Target, the peptidoglycan-synthase activator LpoB from Moraxellaceae: MKTAKLLAITWLAAGLTGCATVSTTRSPGVDLQAAWALAPAVNNTETPQAGARLDSLTASLLRVHGVRNLSVYPAARSGDALFDQADRAAQEKAMAWAREQQARYVVAGSVDEWRYKVGLDGEPAAGITLSVTDLSTGQVIWSGSAARTGWSREAVSGVAQKVVNELLDQALVPAR

Starting design, a 67-residue minibinder: DDDDGIIVFINPGPNHRLIMKVFIALMEYRRLLRRMKREGAPEEDIKKVEEIIEMLEEILEALIEAQ

The site centred on the target's strand S143–T149. The binder's first strand, G5–I10, ran between it and the target's A20–V22 segment, making backbone hydrogen bonds on both sides. The binder's first helix lay across the target's sheet, with M20 and I24 over small residues and charged side chains reaching the target's D112, E113 and R115.

All structures and outcomes here were computed, with each predicted complex judged at its interface, and none was measured. Mutations always refer to the binder.

## Variant 1: position 61

E61→R left the design about as likely to bind, by the model. In the binder's second helix, E61 had rested against the target's L12, while arginine found no lasting partner. That contact apparently contributed little, and the starting design was kept.

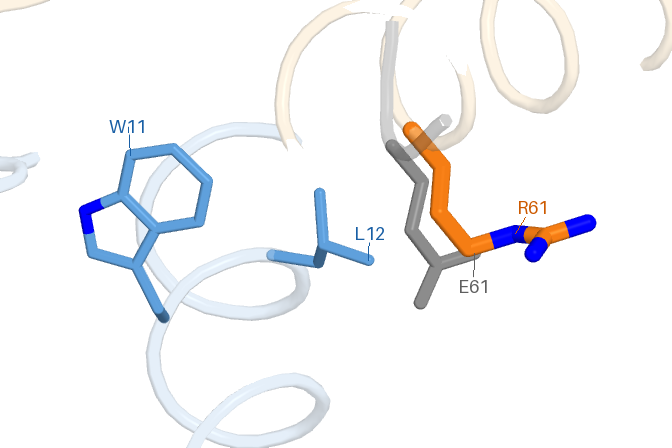
E61→R near the target's W11 and L12, with the old side chain gray, the new one orange and target residues blue. These views use one predicted model apiece and draw its polar contacts as dashes; a bond that most other predictions lack is treated as absent in the text.

## Variant 2: position 27

With M27→Q, the predicted chance of binding was essentially unchanged. Methionine in the first helix had only grazed the target's T149, and glutamine settled against it. The closer contact brought no evident benefit and was not carried forward.

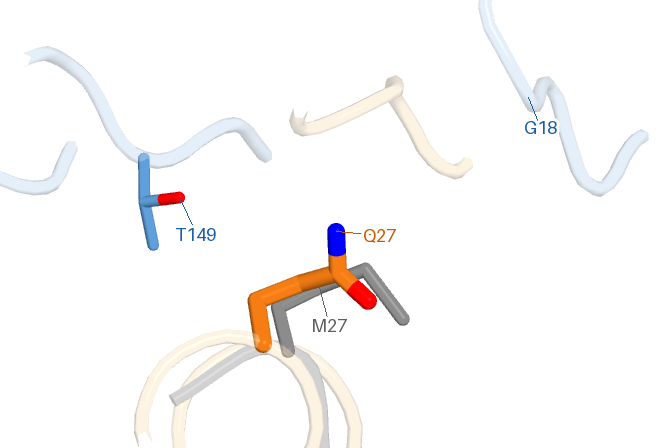
M27→Q with the target's G18 and T149.

## Variant 3: position 21

K21→P made binding less likely, by the model. Lysine had formed a salt bridge with the target's E113, which proline hardly reached, and the binder's I10 also lost touch with the target's S23. Proline has neither a charge nor a backbone NH, so it probably both removed an attraction and strained the first helix.

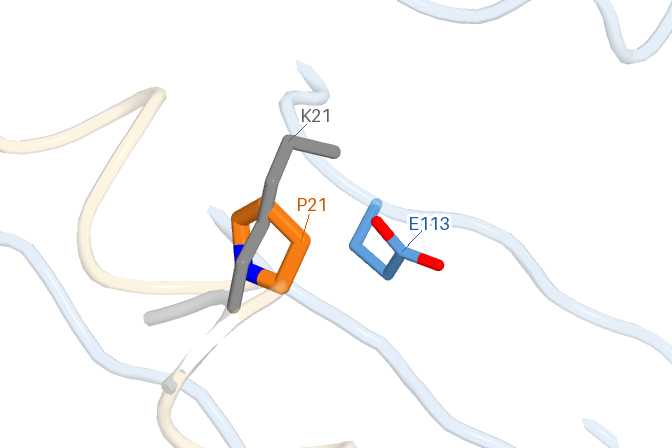
K21→P beside the target's E113.

## Variant 4: position 61

The model rated E61→A no more or less likely to bind than the start. Alanine kept only a faint contact with the target's L12, and the binder's E28 came near the like-charged E123 of the target. Neither seemed to matter much, and E61 stayed.

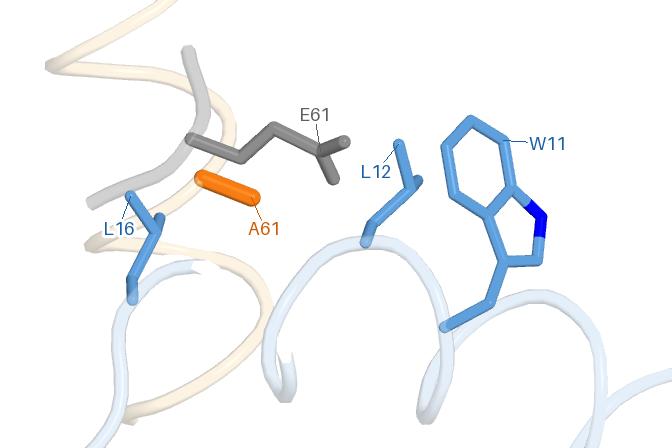
E61→A with the target's W11, L12 and L16.

## Variant 5: positions 4, 23 and 60

D4→S + F23→W + L60→M left the modelled likelihood of binding about level. Loop residue 4 moved from the target's W151 to G150. In the first helix, F23 had just brushed the target's A147, whereas tryptophan spread over L16 and A147–T149. M60, in the second helix, gained the target's L12. Broader contact did not improve the set, which was dropped.

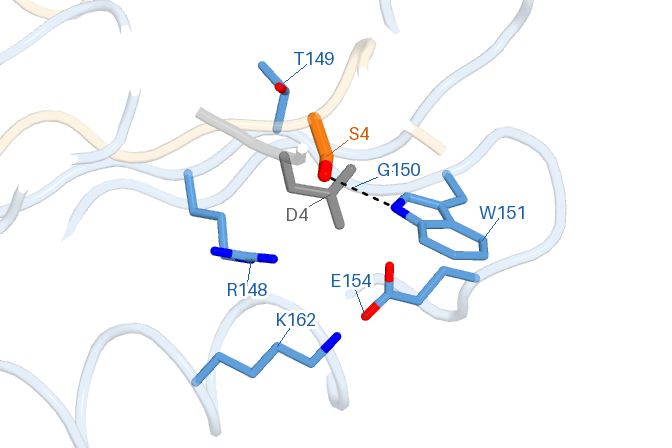
D4→S with nearby target residues, including R148, G150, W151 and K162.

## Variant 6: position 1

D1→N made no real difference to how likely the model found binding. The terminal aspartate had skimmed the target's W151, and asparagine held no stable contact, as might be expected of a loose chain end. The start remained the best design so far.

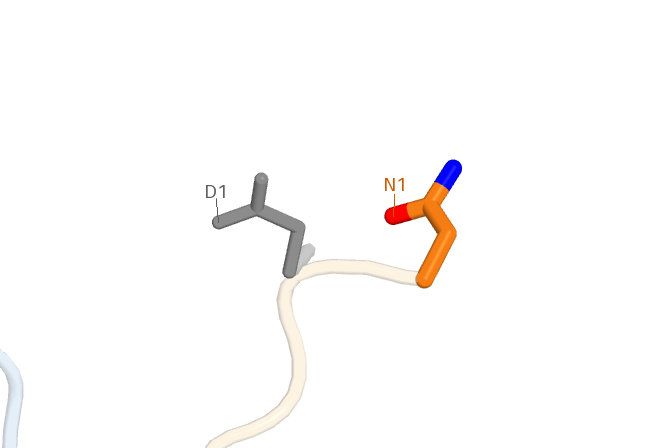
D1→N, with the old binder laid onto the new pose and no target residue close enough to draw.

## Variant 7: position 31

R31→E was predicted to be less likely to bind. From the first helix, arginine had lain against the target's E123 and hydrogen-bonded to T149 and the backbone of G150. Glutamate lost those bonds and put a negative charge beside E123, a plausible source of repulsion. The binder's D3 gained a salt bridge with the target's R148, but the variant still fell short.

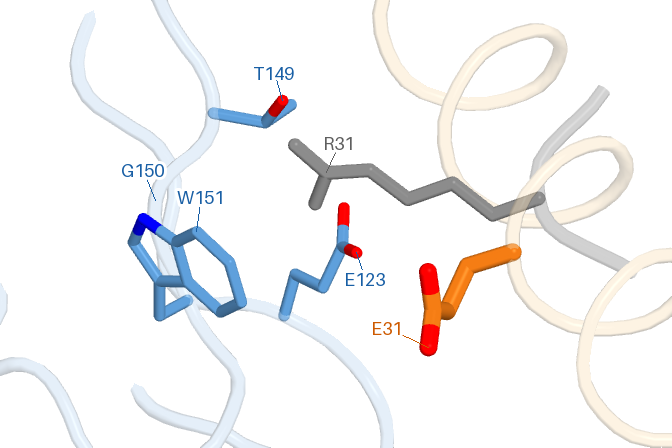
R31→E with the target's E123, T149, G150 and W151.

## Variant 8: position 9

F9→K lowered the chance of binding, by the model. Phenylalanine in the binder's strand had touched the target's V22 and paired through its backbone with S145. The pose shifted: lysine formed a salt bridge with the target's E166 and backbone bonds with A20 and V22, while the binder's V8 now paired with the target's A147. The strand seems to have slipped by one residue, perhaps because a charge suited the original position poorly.

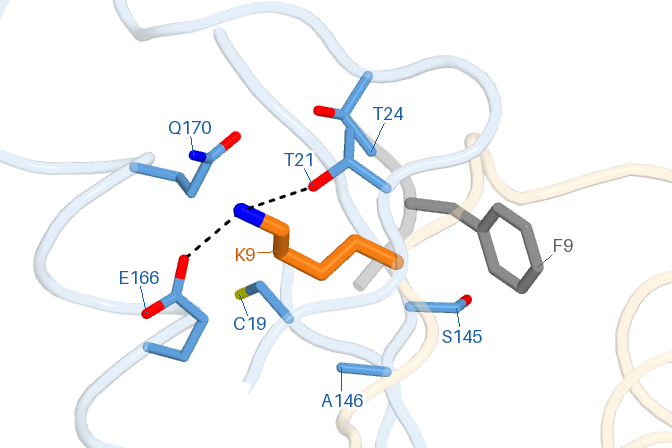
F9→K with target residues including C19, T21, S145 and E166.

## Variant 9: position 8

The model judged V8→G less likely to bind. Valine had sat against the target's A146 and E166, its backbone bonded to A20 and V22. Glycine made only glancing contacts, the pose moved, and the binder's I6 and I7 lost backbone bonds as well. Valine favors a strand conformation and glycine is flexible, which may explain why the disruption spread.

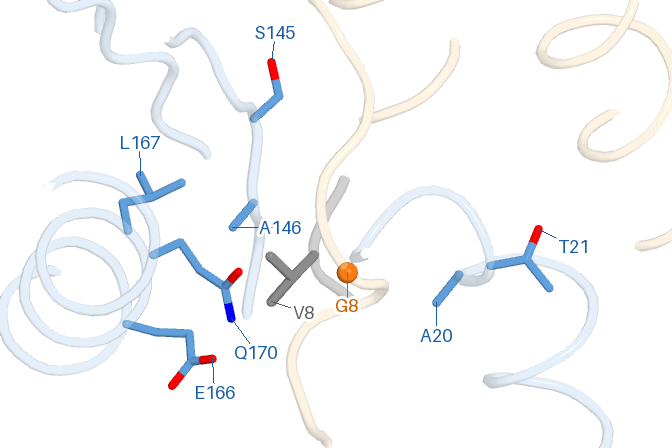
V8→G with target residues including A20, S145, A146 and E166.

## Variant 10: position 9

F9→I raised the predicted likelihood of binding and became the best design so far. Isoleucine kept the contact with the target's V22 and the backbone bond with S145. Elsewhere, the binder's I6 gained the target's A146, while its H16 lost a hydrogen bond to the target's T129. These small changes do not clearly explain the gain. A β-branched, nonpolar residue may steady the strand better than either phenylalanine or lysine.

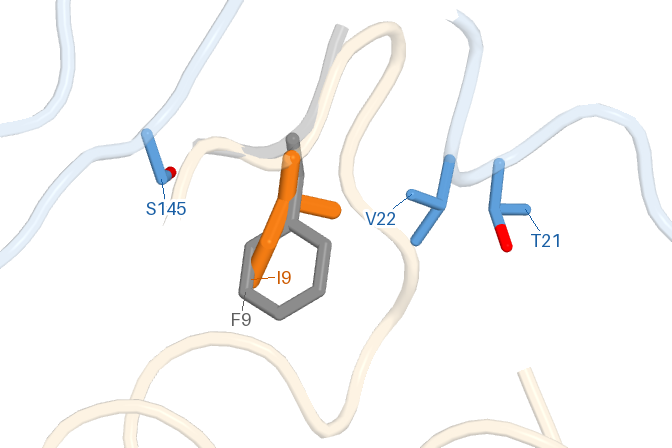
F9→I with the target's T21, V22 and S145.

## Variant 11: positions 13, 17 and 23

G13→S + R17→P + F23→D was far less likely to bind, by the model, which could no longer place the binder reliably. Loop residue G13 had no regular partner, but R17 had formed a salt bridge with the target's D112, and F23 had rested on the target's A147. A proline within the helix and a charge at a nonpolar contact are both plausible causes, though their effects could not be separated.

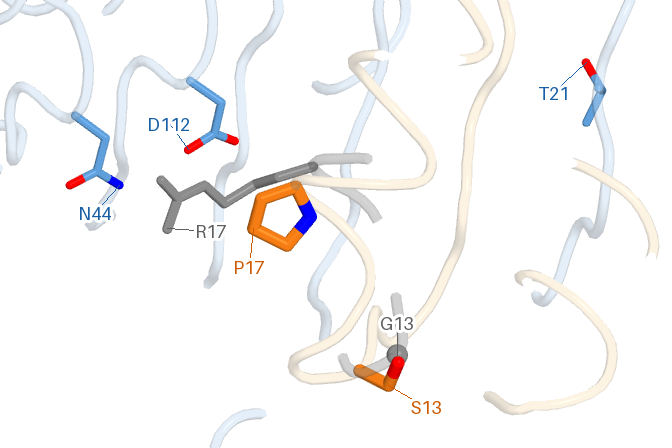
R17→P and G13→S with the target's T21, N44 and D112.

## Variant 12: position 6

After I6→E, binding was predicted to be about as likely as for the best design so far. Isoleucine had nestled among the target's A146, R148, V163 and E166, whereas glutamate touched G18. The pose shifted, and the binder's I7 took over the contacts with R148 and E166. That substitution by a neighbor may have offset the loss. I6 was retained.

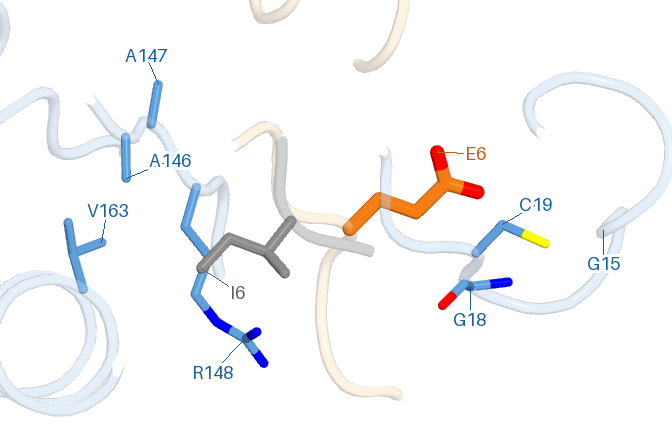
I6→E with target residues including G18, A146, R148 and V163.

## Variant 13: positions 6, 11 and 20

I6→Y + N11→A + M20→L came out less likely to bind in the model. Tyrosine left isoleucine's target partners for C19. Just past the strand, A11 lacked the backbone bond that N11 had made with the target's S143. L20 kept most of methionine's contacts but lost the target's S145. Loosening both ends of the strand could explain the decline, but no single mutation could be blamed.

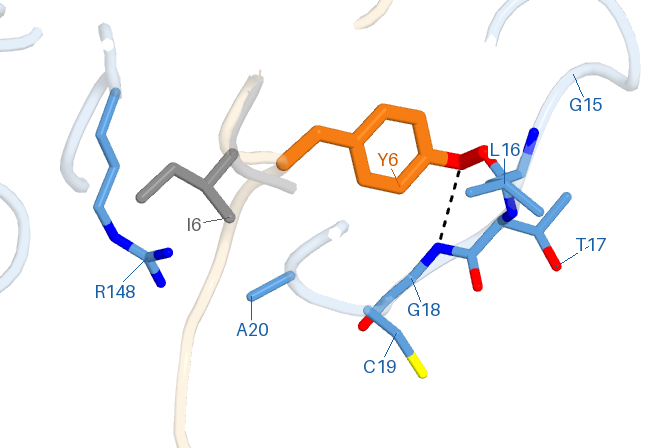
I6→Y with the target's G15–A20 segment and R148.

## Variant 14: position 61

E61→I neither raised nor lowered the modelled chance of binding appreciably. Glutamate had no persistent contact in the best design so far, and isoleucine reached the target's L12. With arginine and alanine also neutral, this position appeared to have little influence, and E61 was kept.

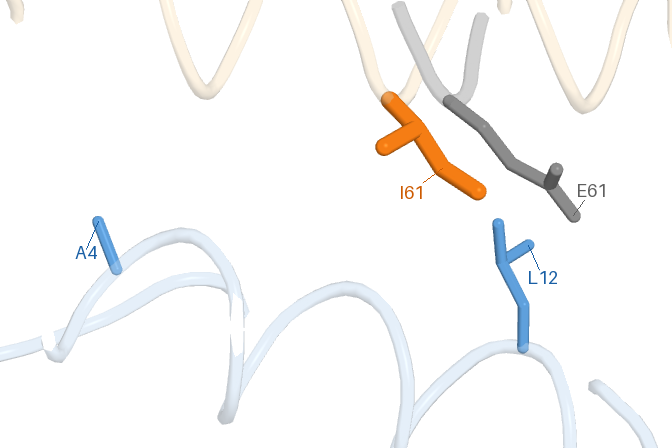
E61→I with the target's A4 and L12.

## Variant 15: positions 2, 10 and 32

By the model, D2→I + I10→Y + L32→K made the design less likely to bind. Residue 2 still only brushed the target's W151. At the strand's end, tyrosine kept the target's W142 and reached T25, but lost S23 and the backbone bond to V22. In the first helix, K32 added a salt bridge to the target's D121. Weaker strand pairing may have outweighed that bridge, although the mutations were not tested separately.

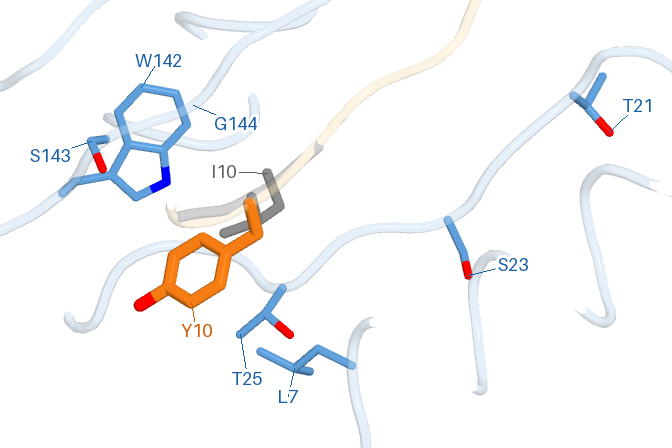
I10→Y with target residues including S23, T25 and W142.

## Variant 16: position 5

G5→N was more likely to bind, by the model, and was carried forward alongside I9. In the best design so far, glycine had made only slight contact with the target's A147 and R148. Asparagine restored the backbone bond with the target's T149 seen at the start. Because that bond used the main chain, the benefit may have come from a less flexible strand entrance.

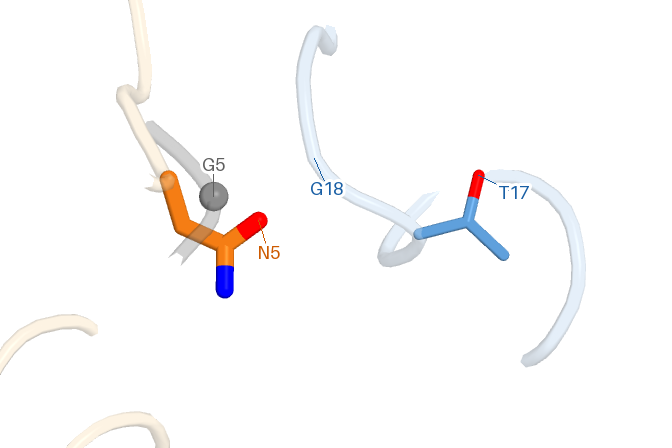
G5→N with the target's T17 and G18.

## Variant 17: position 10

The predicted chance of binding held roughly steady with I10→K. Isoleucine had touched the target's W142 and Q170, while lysine kept Q170 and traded W142 for T21. Its long aliphatic stem may have stood in for isoleucine, but without an advantage, so I10 stayed.

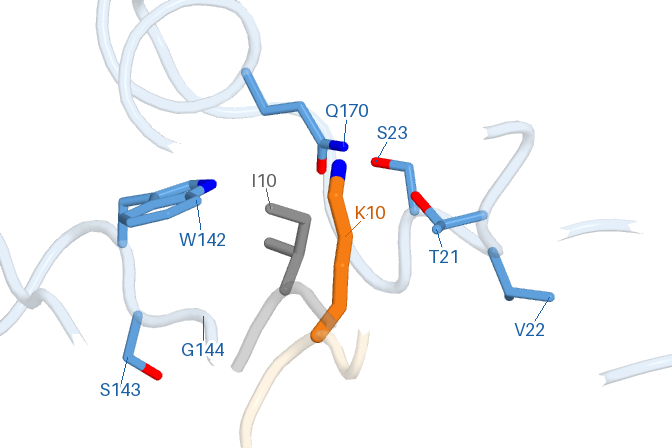
I10→K with target residues including T21, W142 and Q170.

## Variant 18: positions 12, 20 and 32

P12→V + M20→L + L32→R made binding more likely, by the model, and all three were kept. Valine preserved the loop's contacts with the target's S143–S145 and added a backbone hydrogen bond to S143, plausibly through the NH that proline lacks. L20 covered the target's G127, A146 and A147 but gave up D112 and S145. R32 formed a salt bridge with the target's D121, which leucine had scarcely touched. The binder's D4 also gained bridges to the target's R148 and K162.

The credit belonged to the set. M20→L and a positive residue 32 had each appeared in a poorer variant, so neither guaranteed a gain.

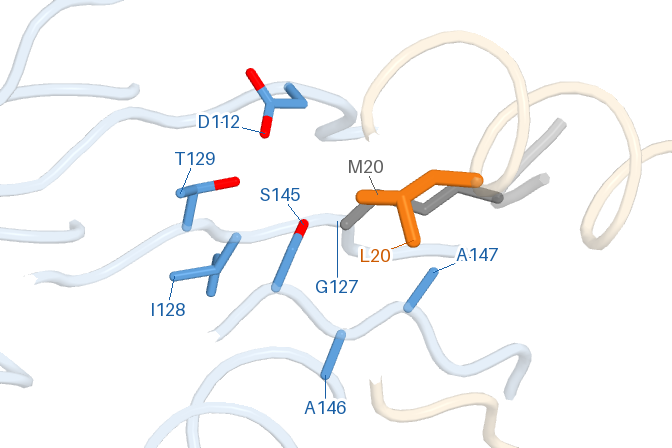
M20→L with target residues including D112, G127, A146 and A147.

## The final design

The best design overall carried G5→N + F9→I + P12→V + M20→L + L32→R. The model found it far more likely to bind than the start and was confident of its interface.

Final sequence: DDDDNIIVIINVGPNHRLILKVFIALMEYRRRLRRMKREGAPEEDIKKVEEIIEMLEEILEALIEAQ

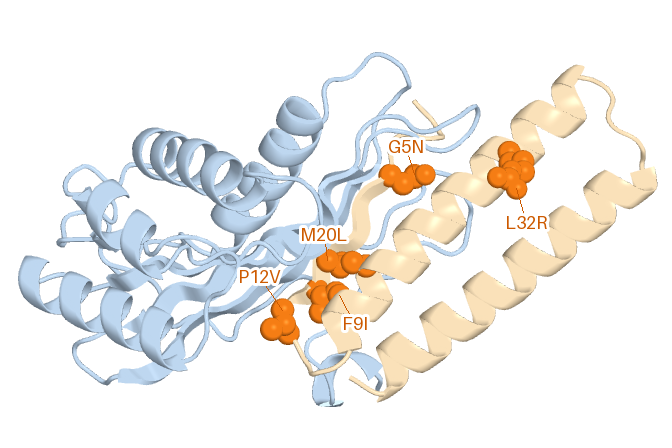
The whole final complex, with the target pale blue, the binder pale orange and side chains that differ from the start as orange spheres.

The predictions favored a binder strand paired with the target's S143–T149 on one side and A20 on the other. Binder positions 8 and 9 did best with the β-branched valine and isoleucine, and position 5 preferred asparagine to glycine. Isoleucine served at 6 and 10, although glutamate and lysine, respectively, were tolerated. N11 and V12 continued the backbone bonding to the target's S143.

Along the first helix, the favored design placed nonpolar residues at 20, 23 and 24 over the target's A125, G127, A146 and A147. Complementary charges surrounded them: binder R17 met target D112, K21 met E113, E28 met R115, R31 met E123, and R32 and R35 met D121. Binder positions 1, 27 and 61 were indifferent to the changes tried.

The predictions argued against proline within the first helix, glycine at 8, lysine at 9 and a negative charge at 31. Tyrosine at 6 or 10 and aspartate at 23 also warranted caution, though each was seen only alongside other mutations.